# Side-chain edits in a minibinder against an invasion associated locus B family protein

The target is an invasion associated locus B family protein from the Rhizobium/Agrobacterium group.

Target sequence: MFGKNIKAAAAVALVSFVAQPSNVAAQTEAPAAAGNNAFSVNETHGDWIVLCSQAEAKQICLMTQQQRKNDTKQLVIAAEISTDQNDQIRGTIILPFGLQLAAGVTVQVDDGVVSNPSPFATCLPTGCIVQVLLDAPTLQTLRGGSNVKLVAKAHDSGQNVLLGLSLKGFSTALDRLVALSK

Starting binder sequence: SEELFQEIKSRYEKLTGELKKNIKEVMGDSDKVEELYLALIVTYMELNDLYQDYQEDPGDDEELARERKEEIEKMLSNLEKMIQELKKKLA

Computed backbone of the complex, before any changes:
């Protein structure tokens, strides 16, 4: 259930109750109206979710993955990939509090090259944010990879804090994001 | 759970209050728009997951679960409006 980070527009369960026979509609219609209007597209691709919504005359899409602690449901990491106004692919990552912001965050796909540290942009109530522009070689590496390792430094101890993102479904989600953004 | 609800609600209130307080500065800076956009999306997804949890298992206090779902619906509606406003800038 919480292994997938969101099922936003899909909350309307098939109602298996009695008036079904055809109309325990009271439970389907009222709940279906709640919260389902945010996203016109909500597709799961492995561990990534493609979401789209309408903004004026334009459909705006992104793909996202969020990971939470199993017991507390507290957010551990969130990632978003989207297109910008110049059709460039951008990534935004929310990381936990308590990190040495000046040290930045390094990224490594599988056993590949460890990146230079990316700087933190700011911290919001949700967490601390890193933004990256994903060029074509980087996207190609991500498409062929299985896992992303992110490394930050703990503020108090200076020890490495290791966080991960799955690339399961990344390539198909990205294809879908690009197709939906045309 | 009730503790999770109160935690998420608190972050929602801080995030939406920060946006309203700084809306003119935010809309003039595309990097700030993108930062807040992701934070709003994360909060939206948290609330939607919590809503679905109450639907699947309302627990022992079904009236409280219904009240929390109604509060979540209002927060989701407000987030949709804020997300839509930020998307105008990104579009």

All structures and changes in binding described here are computational predictions, not experimental observations.

1. Changing binder glutamine 84 to tyrosine is expected to reduce affinity relative to the starting design, the first baseline. Gln84, on helix 3, only grazes target Gln54. The mutant cannot be placed reliably on the target, so its contacts offer no explanation.

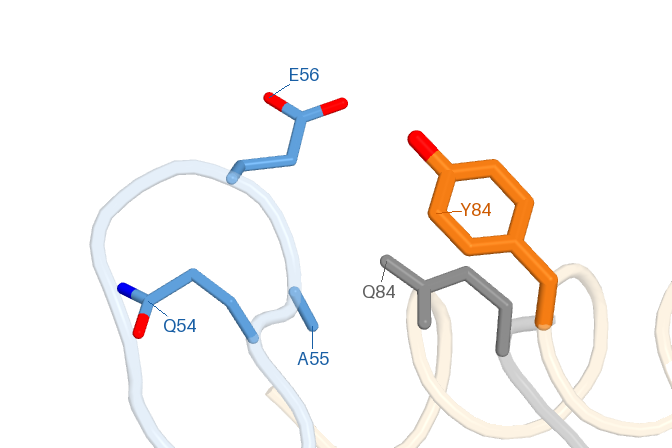
Glutamine 84 to tyrosine, with the old side chain in gray, the new one in orange and target Gln54, Ala55 and Glu56 in blue. Only one of the repeated predictions is pictured each time, with dashes for its possible hydrogen bonds; a bond that most other predictions lack is treated as absent in the text.

2. With tyrosine 44 to proline and aspartate 53 to glycine, the binder is predicted to bind far worse. Tyr44 lies against target Ala38 and Phe39 and hydrogen-bonds to the backbone of target Gly35, while Asp53 has no lasting contact. No dependable complex emerges. Both new residues tend to destabilize helices, so helix 2 itself may suffer.

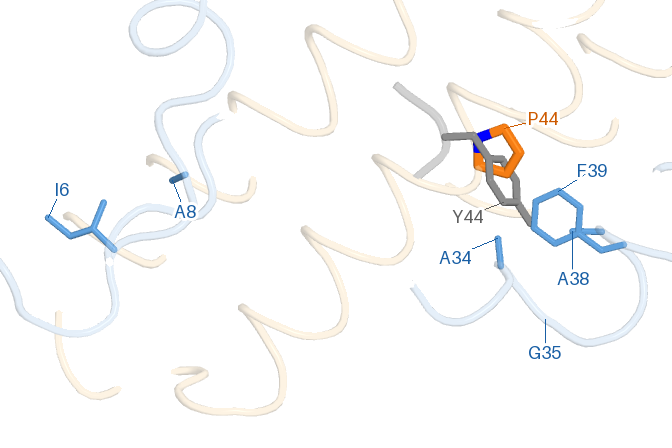
Tyrosine 44 to proline, beside target Gly35, Ala38 and Phe39.

3. Predicted affinity is much lower for leucine 15 to asparagine with methionine 45 to glutamine. Leu15 brushes target Pro125 and Thr126, and Met45 rests on target Thr64 and Gln66. The mutant's placement is uncertain. Polar amides probably replace these nonpolar side chains poorly, though either edit could be responsible.

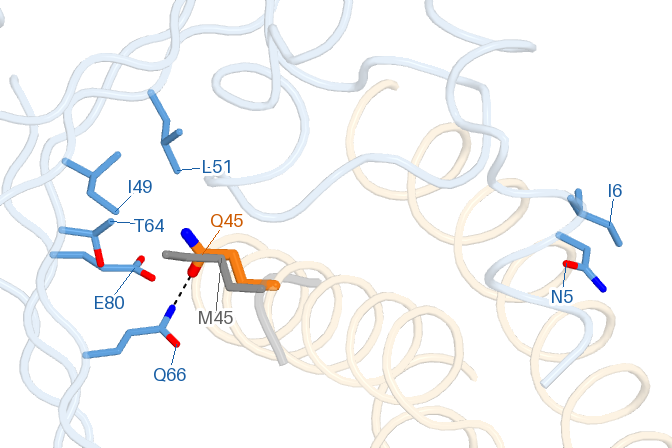
Methionine 45 to glutamine, near target Leu51, Thr64 and Gln66.

4. Combining tyrosine 44 to phenylalanine with glutamine 84 to alanine is expected to hurt greatly. Phenylalanine keeps the ring but lacks the hydroxyl that probably bonds to the backbone of target Gly35. That loss may matter, but no reliable complex confirms it, and the edit at 84 may contribute.

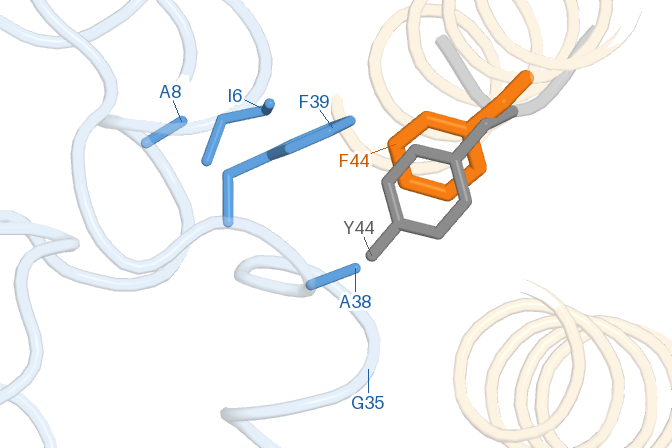
Tyrosine 44 to phenylalanine, with target Gly35, Ala38 and Phe39.

5. The mutant carrying aspartate 49 to leucine and aspartate 53 to leucine is predicted to bind much worse. The two aspartates offer only a faint touch, between Asp49 and target Asn5. With the mutant's binding mode unresolved, contacts do not account for so large a loss.

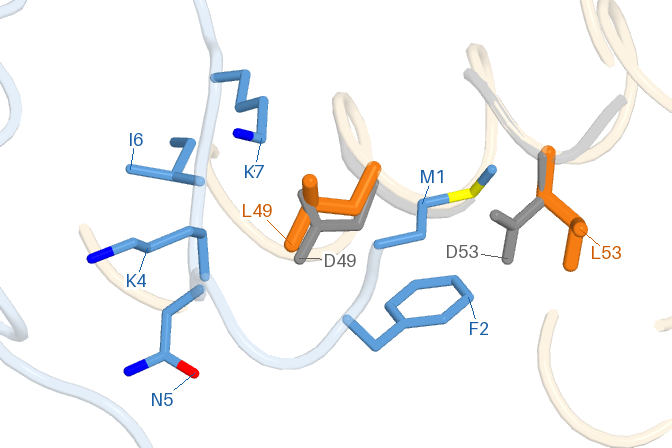
Aspartates 49 and 53 to leucine, laid onto the baseline's pose near target Phe2, Lys4, Asn5 and Lys7.

6. Aspartate 49 to asparagine is predicted to be harmful. The edit removes a negative charge near target Asn5 while roughly preserving shape. This suggests that the charge is useful, although the model gives no trustworthy structure for the mutant.

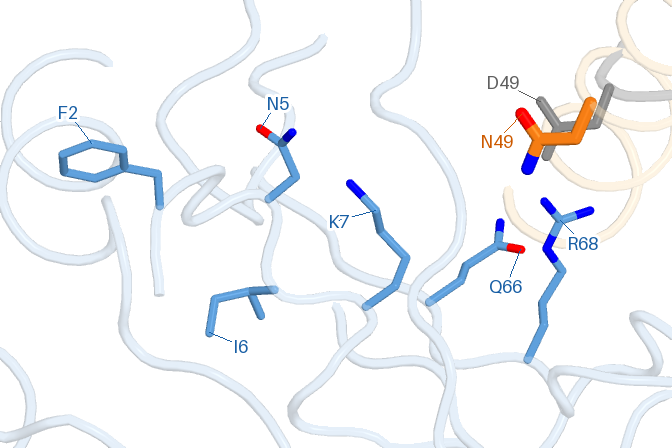
Aspartate 49 to asparagine, near target Asn5, Lys7 and Arg68.

7. Leucine 38 to phenylalanine is expected to enhance affinity greatly. Leu38, on helix 2, sits against Glu80, Thr92 and Ile94 of the target's strands. Phenylalanine keeps these partners and also reaches target Ala78 and Ala79, so the larger ring probably fills space that leucine leaves open. Elsewhere, binder Glu7 gains a hydrogen bond to target Gln74. This mutant becomes the baseline.

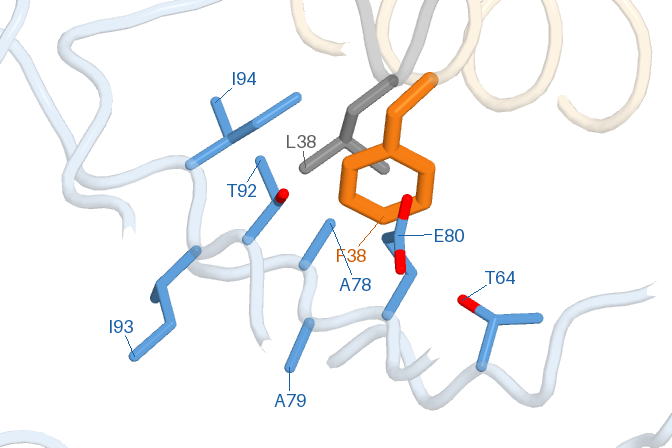
Leucine 38 to phenylalanine, among target Ala78, Ala79, Glu80, Thr92 and Ile94.

8. Predicted affinity is much higher after changing glutamate 34 to arginine. In the baseline, Glu34 lies near the like charge of target Glu80, a repulsion the edit may relieve. Yet Arg34 lies near target Arg90, also a like charge, so electrostatics is an incomplete explanation. Binder Glu35 gains a hydrogen bond to target Gln131, which may help. Arg34 joins Phe38 in the baseline.

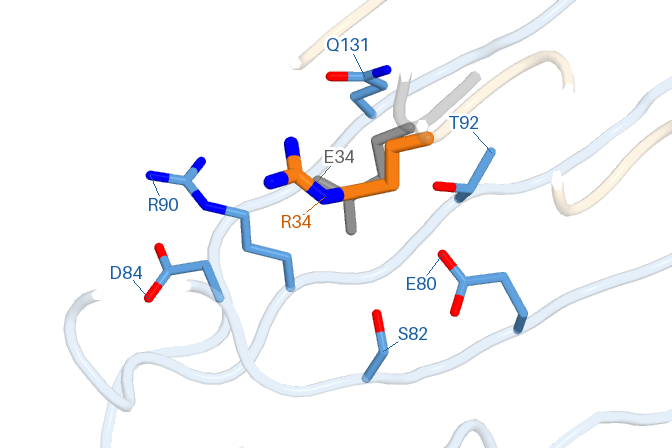
Glutamate 34 to arginine, with target Glu80, Asp84, Arg90 and Gln131.

9. Leucine 15 to methionine is predicted to be harmless but brings no gain, so leucine stays. Both side chains lean on target Pro125 from helix 1, suggesting that either nonpolar group can serve this loop.

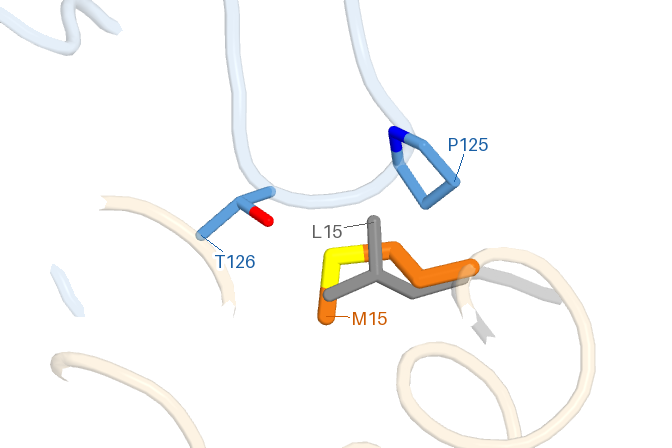
Leucine 15 to methionine, beside target Pro125 and Thr126.

10. Together, glutamate 7 to glutamine and glutamate 46 to glutamine leave predicted affinity about the same. Gln7 still touches target Gln74 but loses the hydrogen bond, and Gln46 gives up the salt bridge to target Arg68. The binder shifts and its Val42 meets target Leu75, which may compensate. Neither edit is kept.

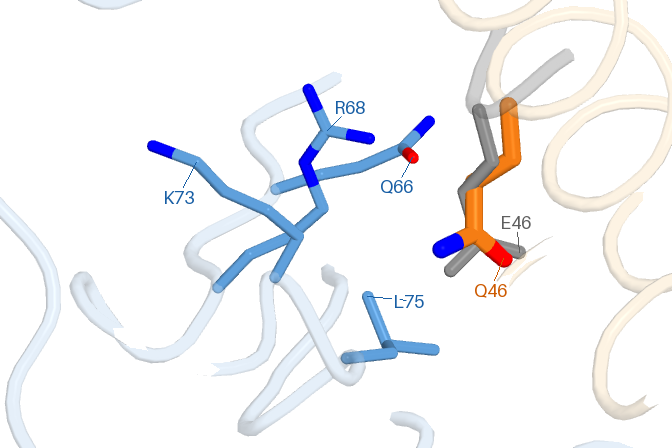
Glutamate 46 to glutamine, near target Gln66, Arg68, Lys73 and Leu75.

11. Pairing isoleucine 41 to methionine with glutamine 52 to valine is expected to reduce affinity. Both residues at 41 contact target Phe39, and neither residue at 52 steadily engages the target. Flexible methionine may fit less snugly, or valine may weaken the helix; the pair does not separate these possibilities.

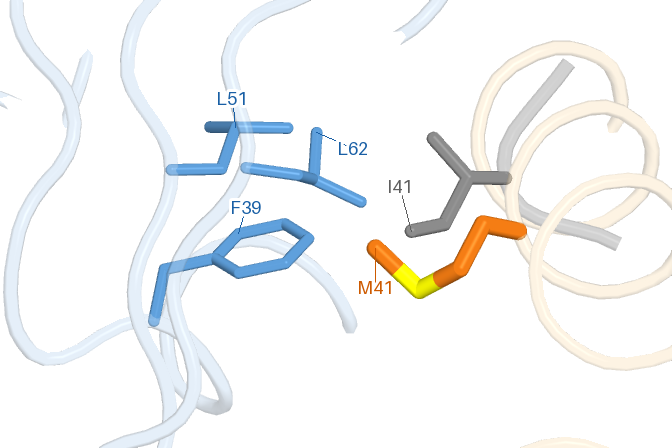
Isoleucine 41 to methionine, with target Phe39, Leu51 and Leu62.

12. Changing the binder's glutamate 80 to isoleucine is predicted to be very harmful. The glutamate, on helix 3, rests against target Ala38, whereas isoleucine finds no steady partner. The binder moves, and its Tyr44 also loses target Ala38. The glutamate may therefore help seat the binder against this loop.

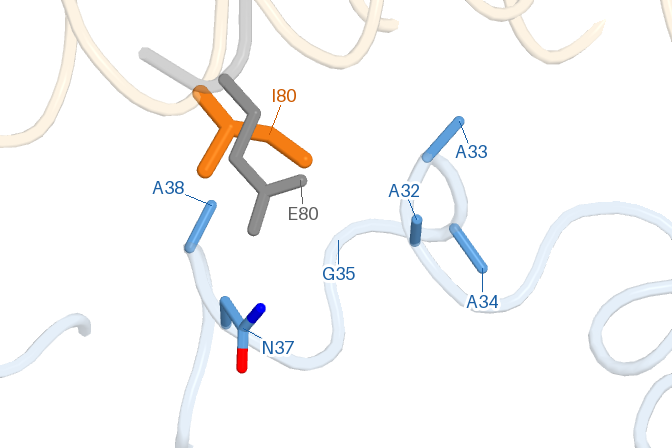
Binder glutamate 80 to isoleucine, near target Gly35, Asn37 and Ala38.

13. Arginine 11 to phenylalanine is expected to hurt. Arg11, on helix 1, lies against target Pro125, which the new ring only skims. A long, flexible side chain seems to reach this loop more easily than a rigid one.

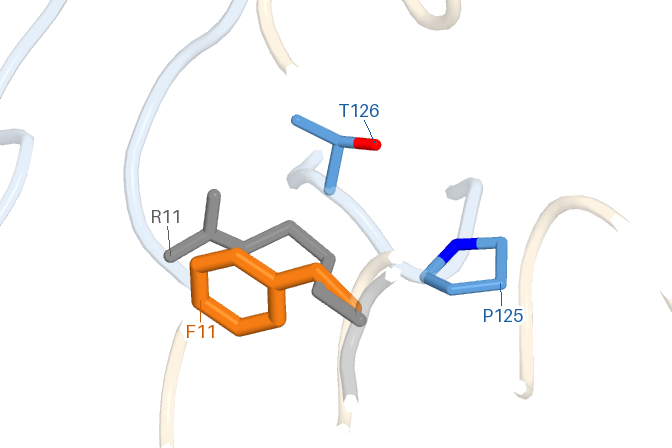
Arginine 11 to phenylalanine, beside target Pro125 and Thr126.

14. The mutant with leucine 36 to tyrosine and lysine 87 to alanine is predicted to bind better. Tyr36 keeps leucine's contact with target Leu124. Ala87 gives up lysine's hydrogen bonds to target Ser53 and the Gln54 backbone and settles on target Ile60, while binder Lys88 picks up target Ala55. Closer nonpolar packing may outweigh the lost bonds, but neither edit can be credited alone. Both enter the baseline.

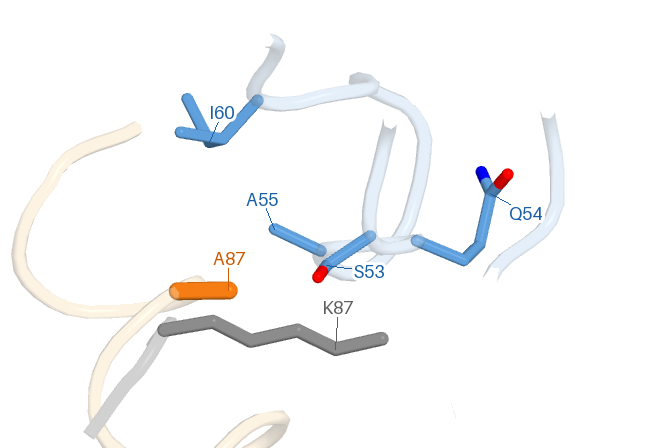
Lysine 87 to alanine, with target Ser53, Gln54, Ala55 and Ile60.

15. Predicted affinity is essentially unchanged by asparagine 48 to glutamine. A glancing contact with target Ala32 gives way to equally light ones with target Ala34 and Asn36, as might be expected at the rim of an interface. The baseline keeps asparagine.

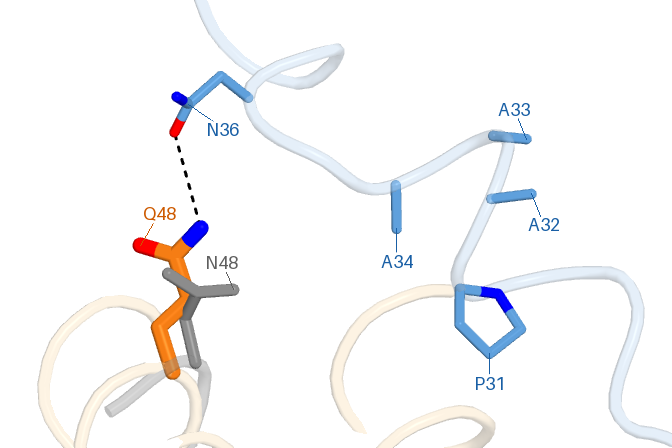
Asparagine 48 to glutamine, near target Ala32, Ala34 and Asn36.

16. Tyrosine 37 to leucine is expected neither to help nor to hurt. Tyr37 hydrogen-bonds to target Ser53 and touches target Ile60 and Leu62, while leucine makes no lasting contact. The contacts do not explain why this loss is tolerated, and tyrosine stays.

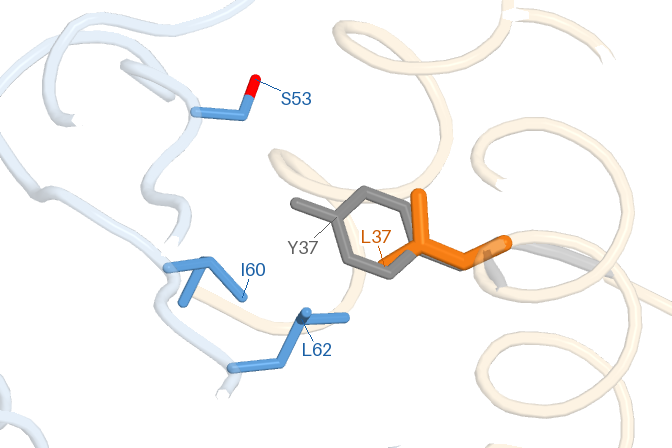
Tyrosine 37 to leucine, beside target Ser53, Ile60 and Leu62.

The best design overall carries glutamate 34 to arginine, leucine 36 to tyrosine, leucine 38 to phenylalanine and lysine 87 to alanine. It is predicted to bind far better than the start, with a confidently modelled interface.

Final binder sequence: SEELFQEIKSRYEKLTGELKKNIKEVMGDSDKVREYYFALIVTYMELNDLYQDYQEDPGDDEELARERKEEIEKMLSNLEKMIQELAKKLA

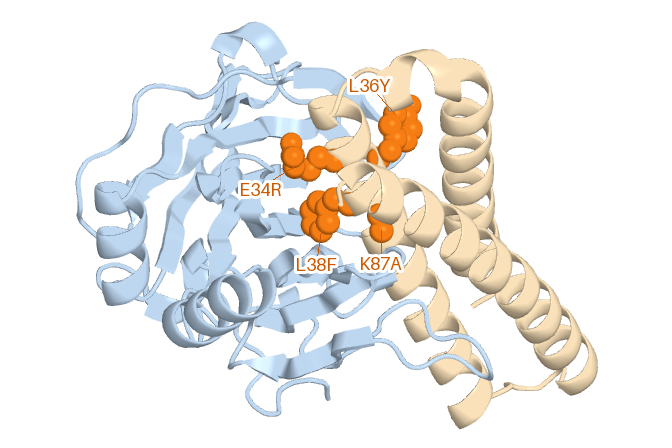
The final complex, with the target in pale blue, the binder in pale orange and side chains that differ from the start as orange spheres.

The predictions favor a binder whose helix 2 carries most of the interface. The clearest preferences are phenylalanine at 38, spanning target Ala78, Ala79, Thr92 and Ile94, and arginine over glutamate at 34. Aspartate is preferred at 49. Paired edits give less certain support to tyrosine at 36 against target Leu124, isoleucine at 41 and tyrosine at 44 against target Phe39, and methionine at 45.

On the flanking helices, the predictions favor arginine at 11 and leucine or methionine at 15, near target Pro125. They also favor glutamate at 80 by target Ala38, glutamine at 84 and, together with binder Tyr36, a small alanine at 87 against target Ile60. Changes to avoid are aromatic rings at 11 or 84, isoleucine at 80, loss of the charge at 49 and, probably, helix-breaking residues in helix 2.